User: The target is riboflavin kinase from Devosia riboflavina.

Target sequence: MGIRLSGCVIHGDKRGRKLGFPTANLSIAPGVELPPDGVYSCIVWLPGQTTHHGATASVGNNPTFDDVKERRVEIYIHDFDGTLYGHELNICLLTRLRDMRRFSGLDDLTGQTERDVAQSRAMLAHHALTGLLP

Starting antibody Fv, numbered sequentially along each chain: VH: QVQLVESGGGVVQPGRSLRLSCTASGFTFSDYGMHWVRQAPAKGLEWVAVISWDGSDKYYADSVKGRFTFSRDNSQDTLYLQLNSLRPEDTAVYYCARTGIWYSDYDFDYWGQGTMVTVSS VL: AIRMTQSPSSFSASTGDRVTITCRASQDISKYVAWYQQKSGKAPKFLIYYASELQSGVPSRFSGSGSGTDFTLTINSLQSEDFATYYCQQYDSYPLTFGQGTRVEIT

Folding the sequences together gives this model.
Amino acid sequence: MGIRLSGCVIHGDKRGRKLGFPTANLSIAPGVELPPDGVYSCIVWLPGQTTHHGATASVGNNPTFDDVKERRVEIYIHDFDGTLYGHELNICLLTRLRDMRRFSGLDDLTGQTERDVAQSRAMLAHHALTGLLP
Amino acid sequence: QVQLVESGGGVVQPGRSLRLSCTASGFTFSDYGMHWVRQAPAKGLEWVAVISWDGSDKYYADSVKGRFTFSRDNSQDTLYLQLNSLRPEDTAVYYCARTGIWYSDYDFDYWGQGTMVTVSS
Amino acid sequence: AIRMTQSPSSFSASTGDRVTITCRASQDISKYVAWYQQKSGKAPKFLIYYASELQSGVPSRFSGSGSGTDFTLTINSLQSEDFATYYCQQYDSYPLTFGQGTRVEIT
């Protein structure tokens, strides 16, 4: 069932809160194999919880100046508006919703994010996720 | 219409400083990360530096790290590049360039006309 | 840093020719490649992003392909305005790097 990942929430660019989609950026350990870049429906377990939340995740390039190549994993947790900086999250990437694309401006990005979240919610409602543990 | 206009180039001796500016118009400047890219005469393109949309994060090419400082003023839609301790190898046309609005968009969709910096004795 | 190697460094062509320029990355960069056209004395012009997606306003005779380490830019029927230098650029990771350029000259 999907691809299991874990990582520590690190500081992102904060633009998600400005757009109404606050996101958690995960630092994934070096050498962990990630699925193809794109946008995914996923589930997430918050720190200390065994029940999951629905989420929408992006896996993409990570242009940083470190010696370790990593991909960006950025997660919008549905119906959650808290701060998780410094905490470890467990997630499961489920269905790849689309490839990466370029946006013509902020309205285009916001509109696509709304569609991605709607599609993620629909896919999660369709899946048999009962009893999944972190 | 997206426009980027660089200024502040000139001829200077090695060890001196210059300050380049880039004025933006035709888009919401504070929504975009911005870059400097340079091109030595009859040579290829070299990425120089990036600054995040709010100015909180900056990265520099190794060739300029410690000597160049990138900043932005979102109230005036202007970028600045302070070029200190200039060397002959810094001689180039300096372009400011805009990226896409999202984290996967580090291609350069709009470029300014460039400003020439010549470092020679 | 990821090296981008273009081939050839230059060549001559005539209008109507099919032109192919290649770009090889020193490591897997997925599809995070852009292509630019630069005419003498001008700033680069954005052509293609994500290896194969045409920027708005770019003629359909331009196309891109590739994934991983090997990428191509194709001009399907060269026009007089297409004589220029072409650059690939990776944007998978910093430092962002360009190929050395390919100069397309008139025969």

Reply: Every structure and outcome here reflects a computed picture of the interface, with no laboratory measurement behind it.

User: What happens with VH Y103E/Y106D and VL S30H/Y32N/D92K?

Reply: This candidate is computed to be probably unfavorable. In the parent, the best design so far, VH Y103 contacts target S58 and R72, VH Y106 rests on target P63, and VL Y32 hydrogen-bonds to target D37 and N61. VL D92 pairs with target K69 and R71, which might repel a lysine. The candidate cannot be placed reliably, so its contacts are unknown.

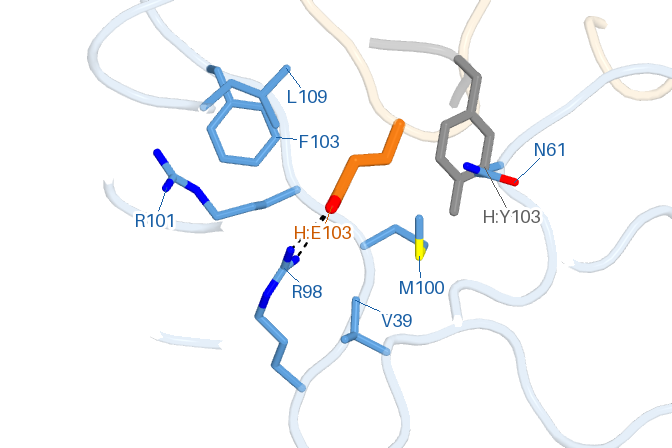
VH Y103E is shown with the old side chain gray, the new one orange, and target residues including N61, M100 and F103 blue. Dashes in these pictures mark polar contacts in a single prediction; the discussion ignores those that don't recur across predictions.

User: What about VH S104Y/D107E with VL Y32N/Y50T/Y91T?

Reply: The set is computed to be unfavorable. It alters three hydrogen-bond partners of target N61 (VH S104, VL Y32 and VL Y91), along with residues meeting target D99 and R102. Removing the VL rings may cost packing, but no dependable arrangement emerges to show this.

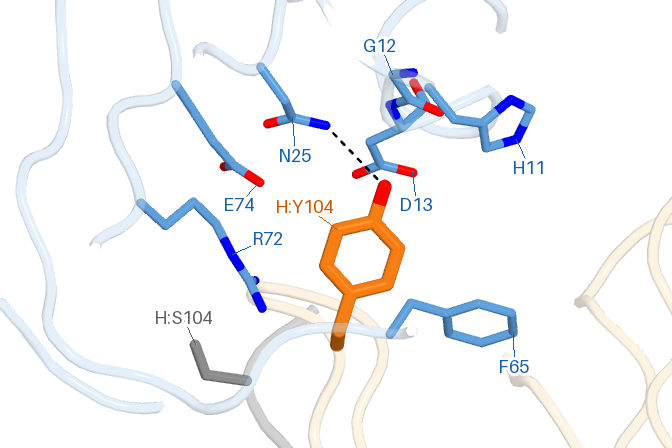
VH S104Y appears near target D13, F65 and E74, with the old binder overlaid on the new pose.

User: How does VH S30D/V50W/S56D/D107S with VL E53T fare?

Reply: It is computed to be favorable and becomes the parent. VH D56 forms a salt bridge with target K14 where serine had no lasting contact, and VH D54 joins it, suggesting that acids suit this spot. VH S107 trades the aspartate's salt bridge to target R102 for a hydrogen bond. VH D30 only grazes target R15, while VH W50 and VL T53 stay off the target. No replacement can be credited alone.

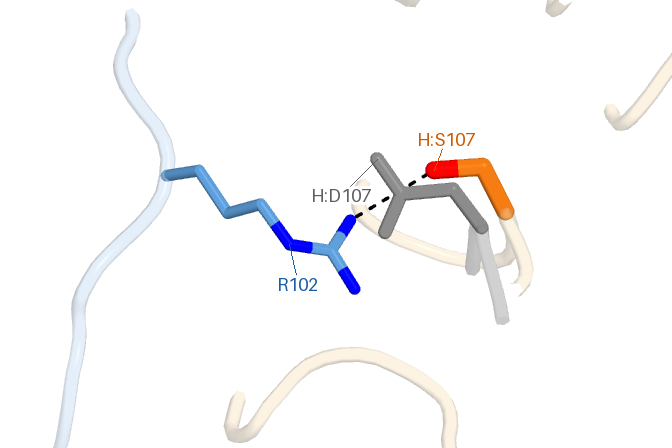
VH D107S is shown with target R102.

User: And VH Y59W with VL Y94W?

Reply: The pair is computed to be probably unfavorable. Both tryptophans keep the tyrosines' packing against target F65, with VH W59 adding target P63 and VL W94 adding packing against target T64. Elsewhere, hydrogen bonds from VH W102 to target E74 and VL Y50 to target D37 disappear, perhaps offsetting the gains.

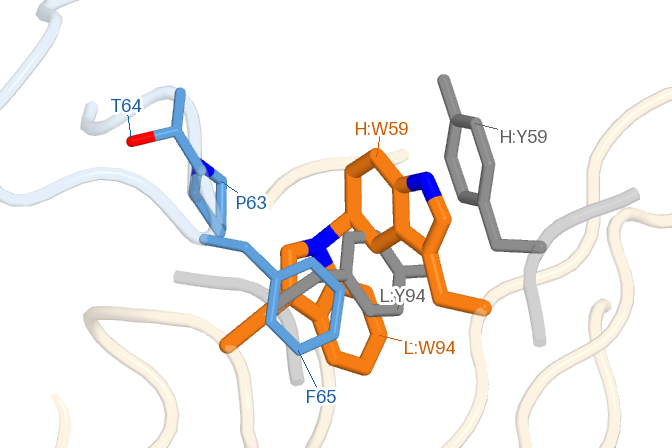
VL Y94W and VH Y59W appear with target P63, T64 and F65.

User: What does VL S93V/Y94W do?

Reply: Its effect is computed to be about neutral, so the parent stays. VL W94 again adds packing against target T64, while VL V93, like the serine, only brushes that loop. VL Y50 loses target D37, so gains and losses may cancel.

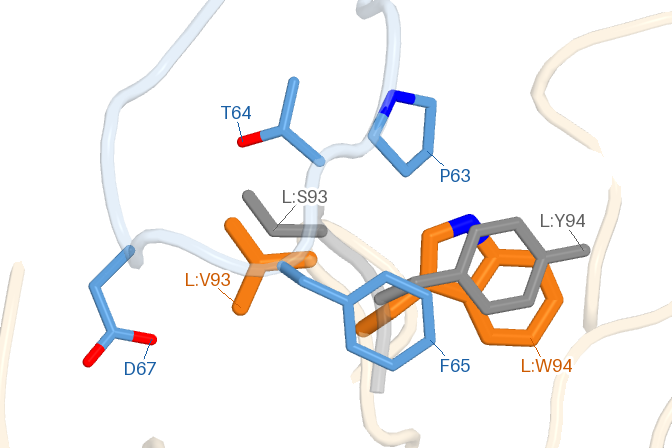
VL S93V/Y94W is drawn with target P63, T64, F65 and D67.

User: How about VH Y59W with VL S93T?

Reply: This is also computed to be roughly neutral and is not kept. VH W59 reaches target T64 as well as F65, and VL T93 remains marginal. More contact with this loop does not seem sufficient.

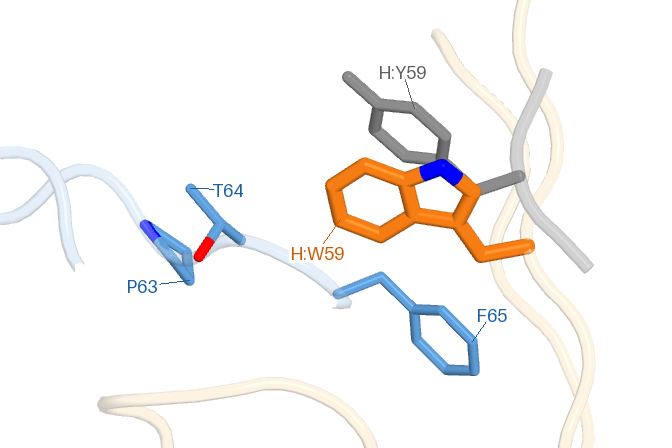
VH Y59W is shown beside target P63, T64 and F65.

User: What comes of VH W102Y/Y103W with VL S93T/Y94W?

Reply: This candidate is computed to be strongly favorable, and all four replacements carry forward. In CDR-H3, VH W102 lay against target D13, R15 and L109 and hydrogen-bonded to target E74. The tyrosine hydrogen-bonds to target S58 and E74 and nestles against target M100, F103 and L109. VH W103 gives up the old tyrosine's contacts with target G12, D13 and N62, lying instead along target S58, G60, R72 and E74 and hydrogen-bonding to that glutamate.

Each ring offers a flat face and a hydrogen-bond donor, which plausibly suits this partly hydrophobic, partly polar surface. VL W94 adds packing against target T64, and VL T93 stays peripheral. Those two brought no gain in earlier combinations, which points toward the VH pair without isolating it.

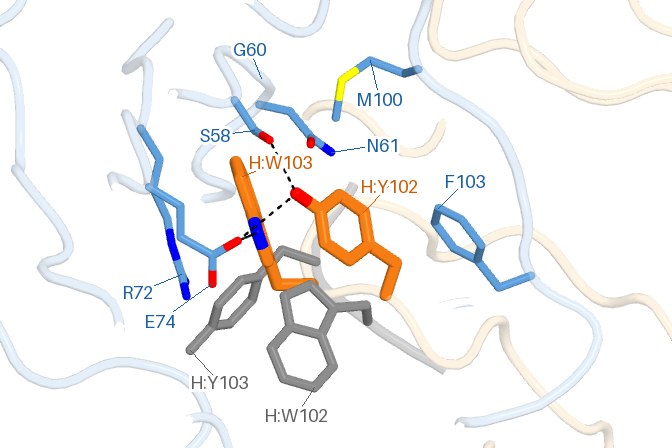
VH W102Y/Y103W appears among target S58, G60, R72, E74, M100 and F103.

User: What about VH W50Y alone?

Reply: It is computed to be about neutral, leaving the parent in place. Neither ring has lasting contact with the target, which may explain the tolerance.

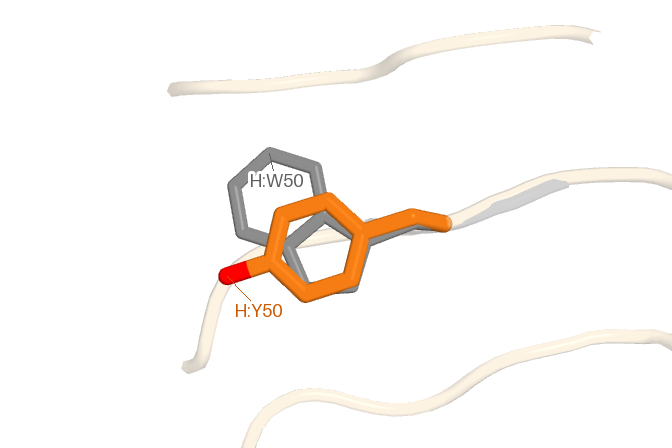
VH W50Y is shown with no target residue close enough to draw.

User: And VL Y32N/Y50N?

Reply: That pair is computed to be strongly unfavorable. In the parent, VL Y32 lies against target D37, G60 and N61, hydrogen-bonding to D37 and the N61 backbone, while VL Y50 covers target D99 and M100. Asparagine is probably too small to fill in for these rings, though the candidate's placement is too uncertain to show new contacts.

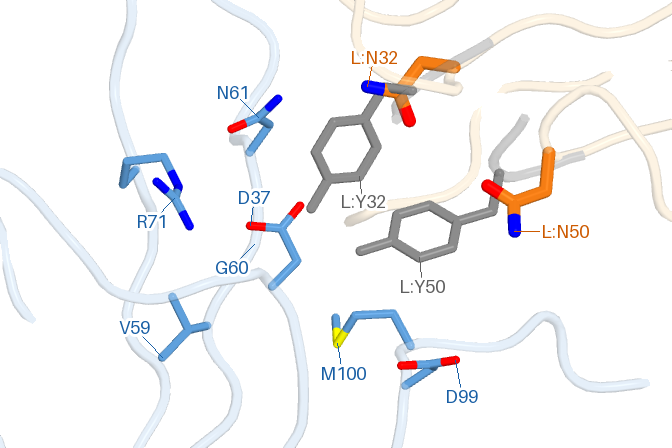
VL Y32N/Y50N is drawn with target D37, G60, N61, D99 and M100.

User: How does VH Y59W/Y110S turn out?

Reply: It too is computed to be strongly unfavorable. VH position 59 keeps target F65, and VH position 110 has no stable target contact before or after. Hydrogen bonds from VH S104 to target N61 and VL Q27 to target D67 vanish, but they also did with the neutral VH W50Y, so the contacts do not explain the drop.

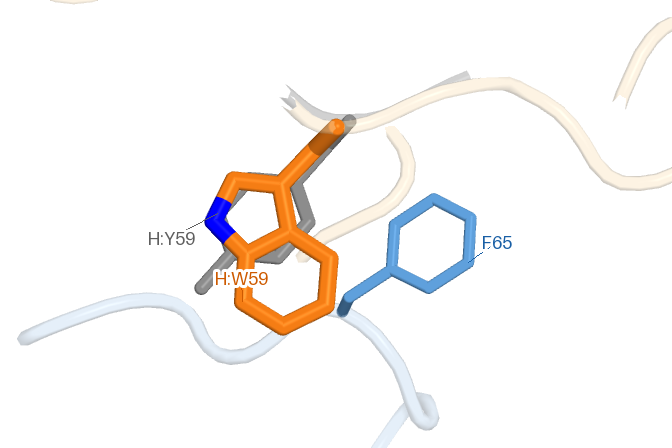
VH Y59W appears with target F65.

User: What about VH Y59W/T99G?

Reply: Computed to be slightly favorable, this becomes the parent. VH T99 only skimmed target R102, whereas the glycine's backbone hydrogen-bonds to it, as the VH S107 backbone now does. Removing the side chain may let the arginine approach the loop. VH W59 retains target F65, while VH I101 loses some packing.

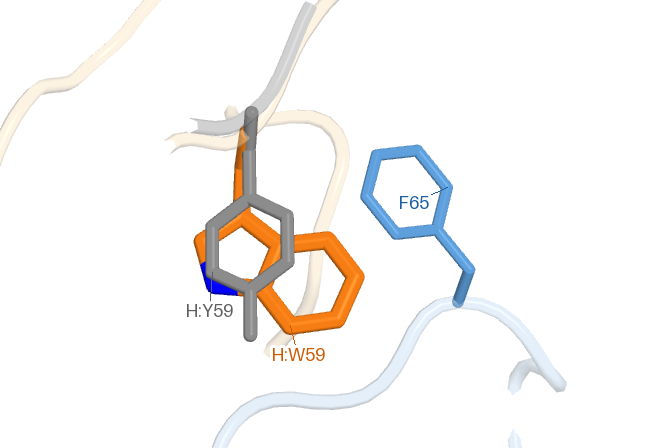
VH Y59W is shown next to target F65.

User: What does VH D30S/W50F give?

Reply: The candidate is computed to be favorable and is the new parent. Restoring VH S30 removes a faint contact with target R15, and VH F50, like the tryptophan, has no steady target partner. The contacts leave this gain unexplained.

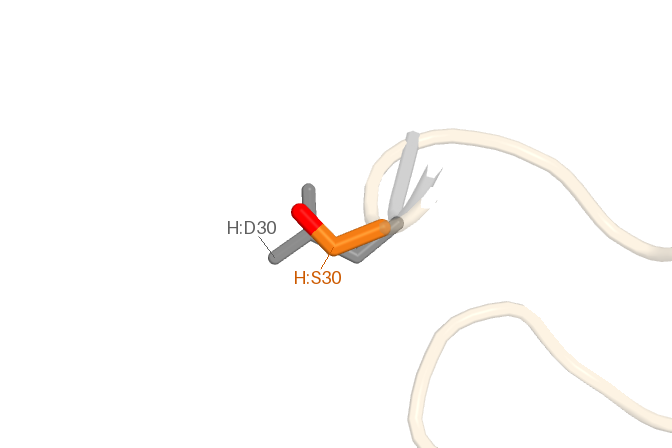
VH D30S is shown without any target residue in drawing range.

User: And VL Y50H?

Reply: The replacement is computed to be about neutral and is not adopted. Histidine keeps the packing against target D99 but loses target M100. A new salt bridge from VL K31 to target D99 may compensate.

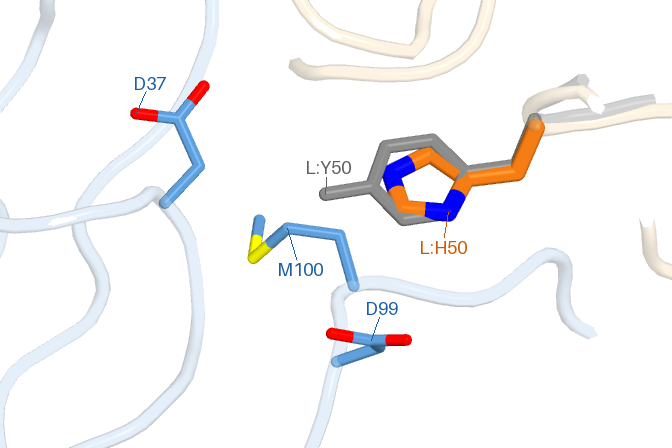
VL Y50H appears with target D37, D99 and M100.

User: How about VH Y110S with VL L96I?

Reply: This is computed to be slightly unfavorable. Neither position engages the target steadily before or after, so any cost may arise within the antibody.

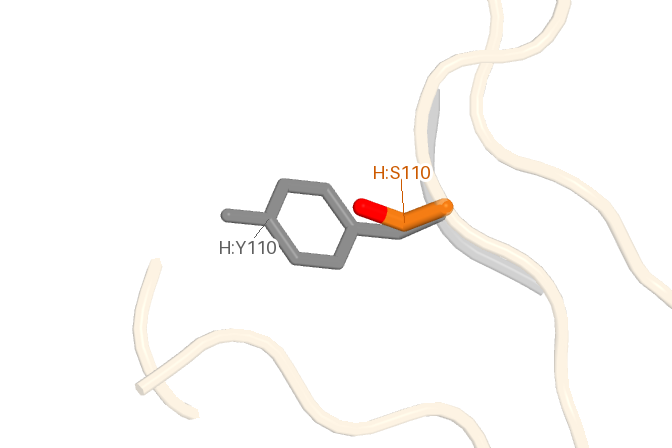
VH Y110S is shown with no target residue near enough to include.

User: What happens with VH G99E/Y110S?

Reply: The result is computed to be strongly unfavorable. VH E99 loses the glycine's backbone hydrogen bond and scarcely reaches target R102, despite their opposite charges. VH S110 stays off the target. The milder previous candidate suggests that glutamate fits poorly, although VH Y110S has also appeared in a large drop without it.

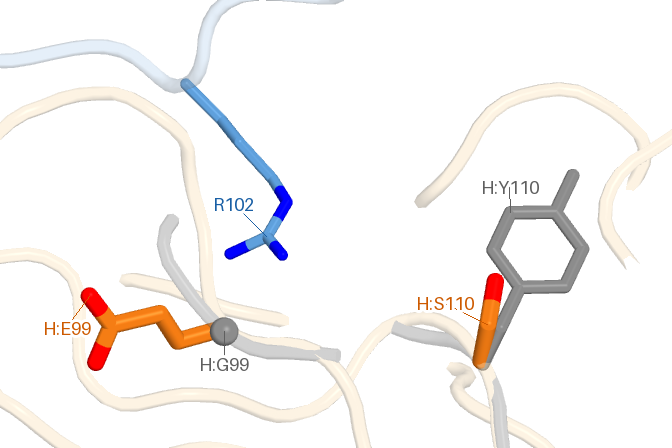
VH G99E/Y110S is drawn with target R102.

User: And VH F50I/G99E/Y110I?

Reply: Again the candidate is computed to be strongly unfavorable. VH E99 exchanges the backbone hydrogen bond to target R102 for a glancing contact. Neither isoleucine holds the target, nor did the rings they replace, so their share is unclear.

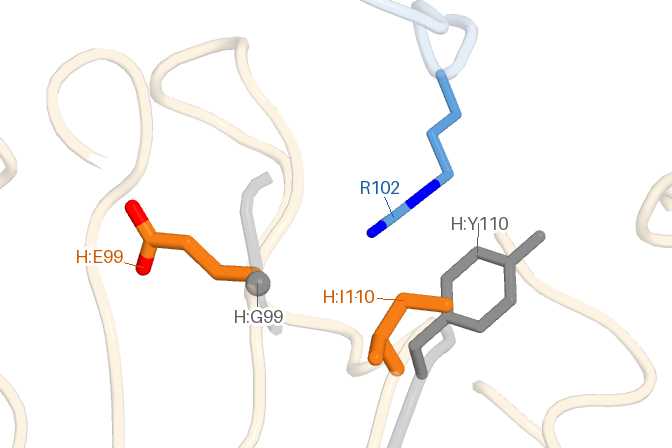
VH G99E/Y110I appears with target R102.

User: What about VH G99S/Y110S with VL L96I?

Reply: It is computed to be unfavorable. Even serine at VH position 99 loses the backbone hydrogen bond to target R102, and the one from VH S107 goes too. The other two replacements remain off the target and were only slightly unfavorable as a pair, so the added cost appears to come from losing glycine.

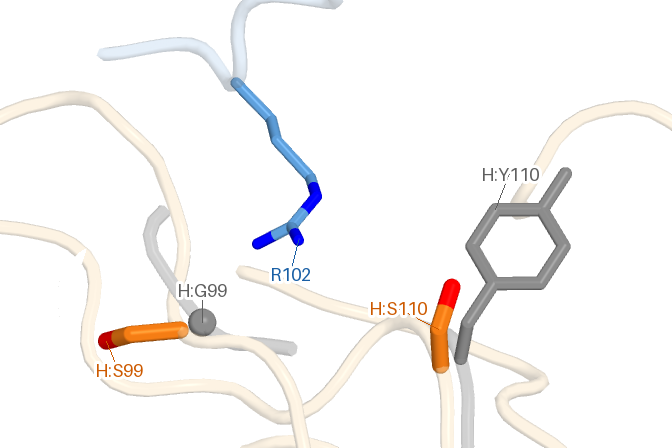
VH G99S/Y110S is shown with target R102.

User: Which design is best overall?

Reply: It carries VH V50F/S56D/Y59W/T99G/W102Y/Y103W/D107S and VL E53T/S93T/Y94W. Against the start it is computed to be strongly favorable, with a confidently predicted interface.

Final sequence: VH: QVQLVESGGGVVQPGRSLRLSCTASGFTFSDYGMHWVRQAPAKGLEWVAFISWDGDDKWYADSVKGRFTFSRDNSQDTLYLQLNSLRPEDTAVYYCARGGIYWSDYSFDYWGQGTMVTVSS VL: AIRMTQSPSSFSASTGDRVTITCRASQDISKYVAWYQQKSGKAPKFLIYYASTLQSGVPSRFSGSGSGTDFTLTINSLQSEDFATYYCQQYDTWPLTFGQGTRVEIT

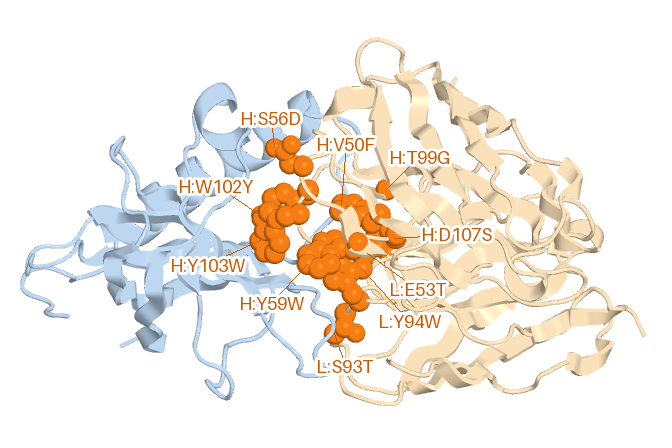
The whole complex shows the target pale blue, the binder pale orange, and side chains differing from the start as orange spheres.

User: What does this target want from a binder?

Reply: The predictions favor aromatic hydrogen-bond donors in CDR-H3: VH Y102 against target S58, M100, F103 and L109, and VH W103 against target G60, R72 and E74. Around target R102 they favor glycine at VH position 99, alongside VH S107 and the acidic VH D105 and D109. Further acids, VH D54 and D56, meet target K14, and VL D92 meets target K69.

Rings also suit VL position 32, by target D37 and N61, and VL position 50, by target D99, where histidine is tolerated. VH W59 and VL W94 cover target F65, though neither shows a benefit of its own.

The predictions argue against shrinking VL Y32 and Y50 together or replacing VH G99, even with an acid. Keeping VH Y110 also looks prudent: it has no steady target contact and is never changed alone, but every candidate replacing it is computed to be unfavorable to some degree.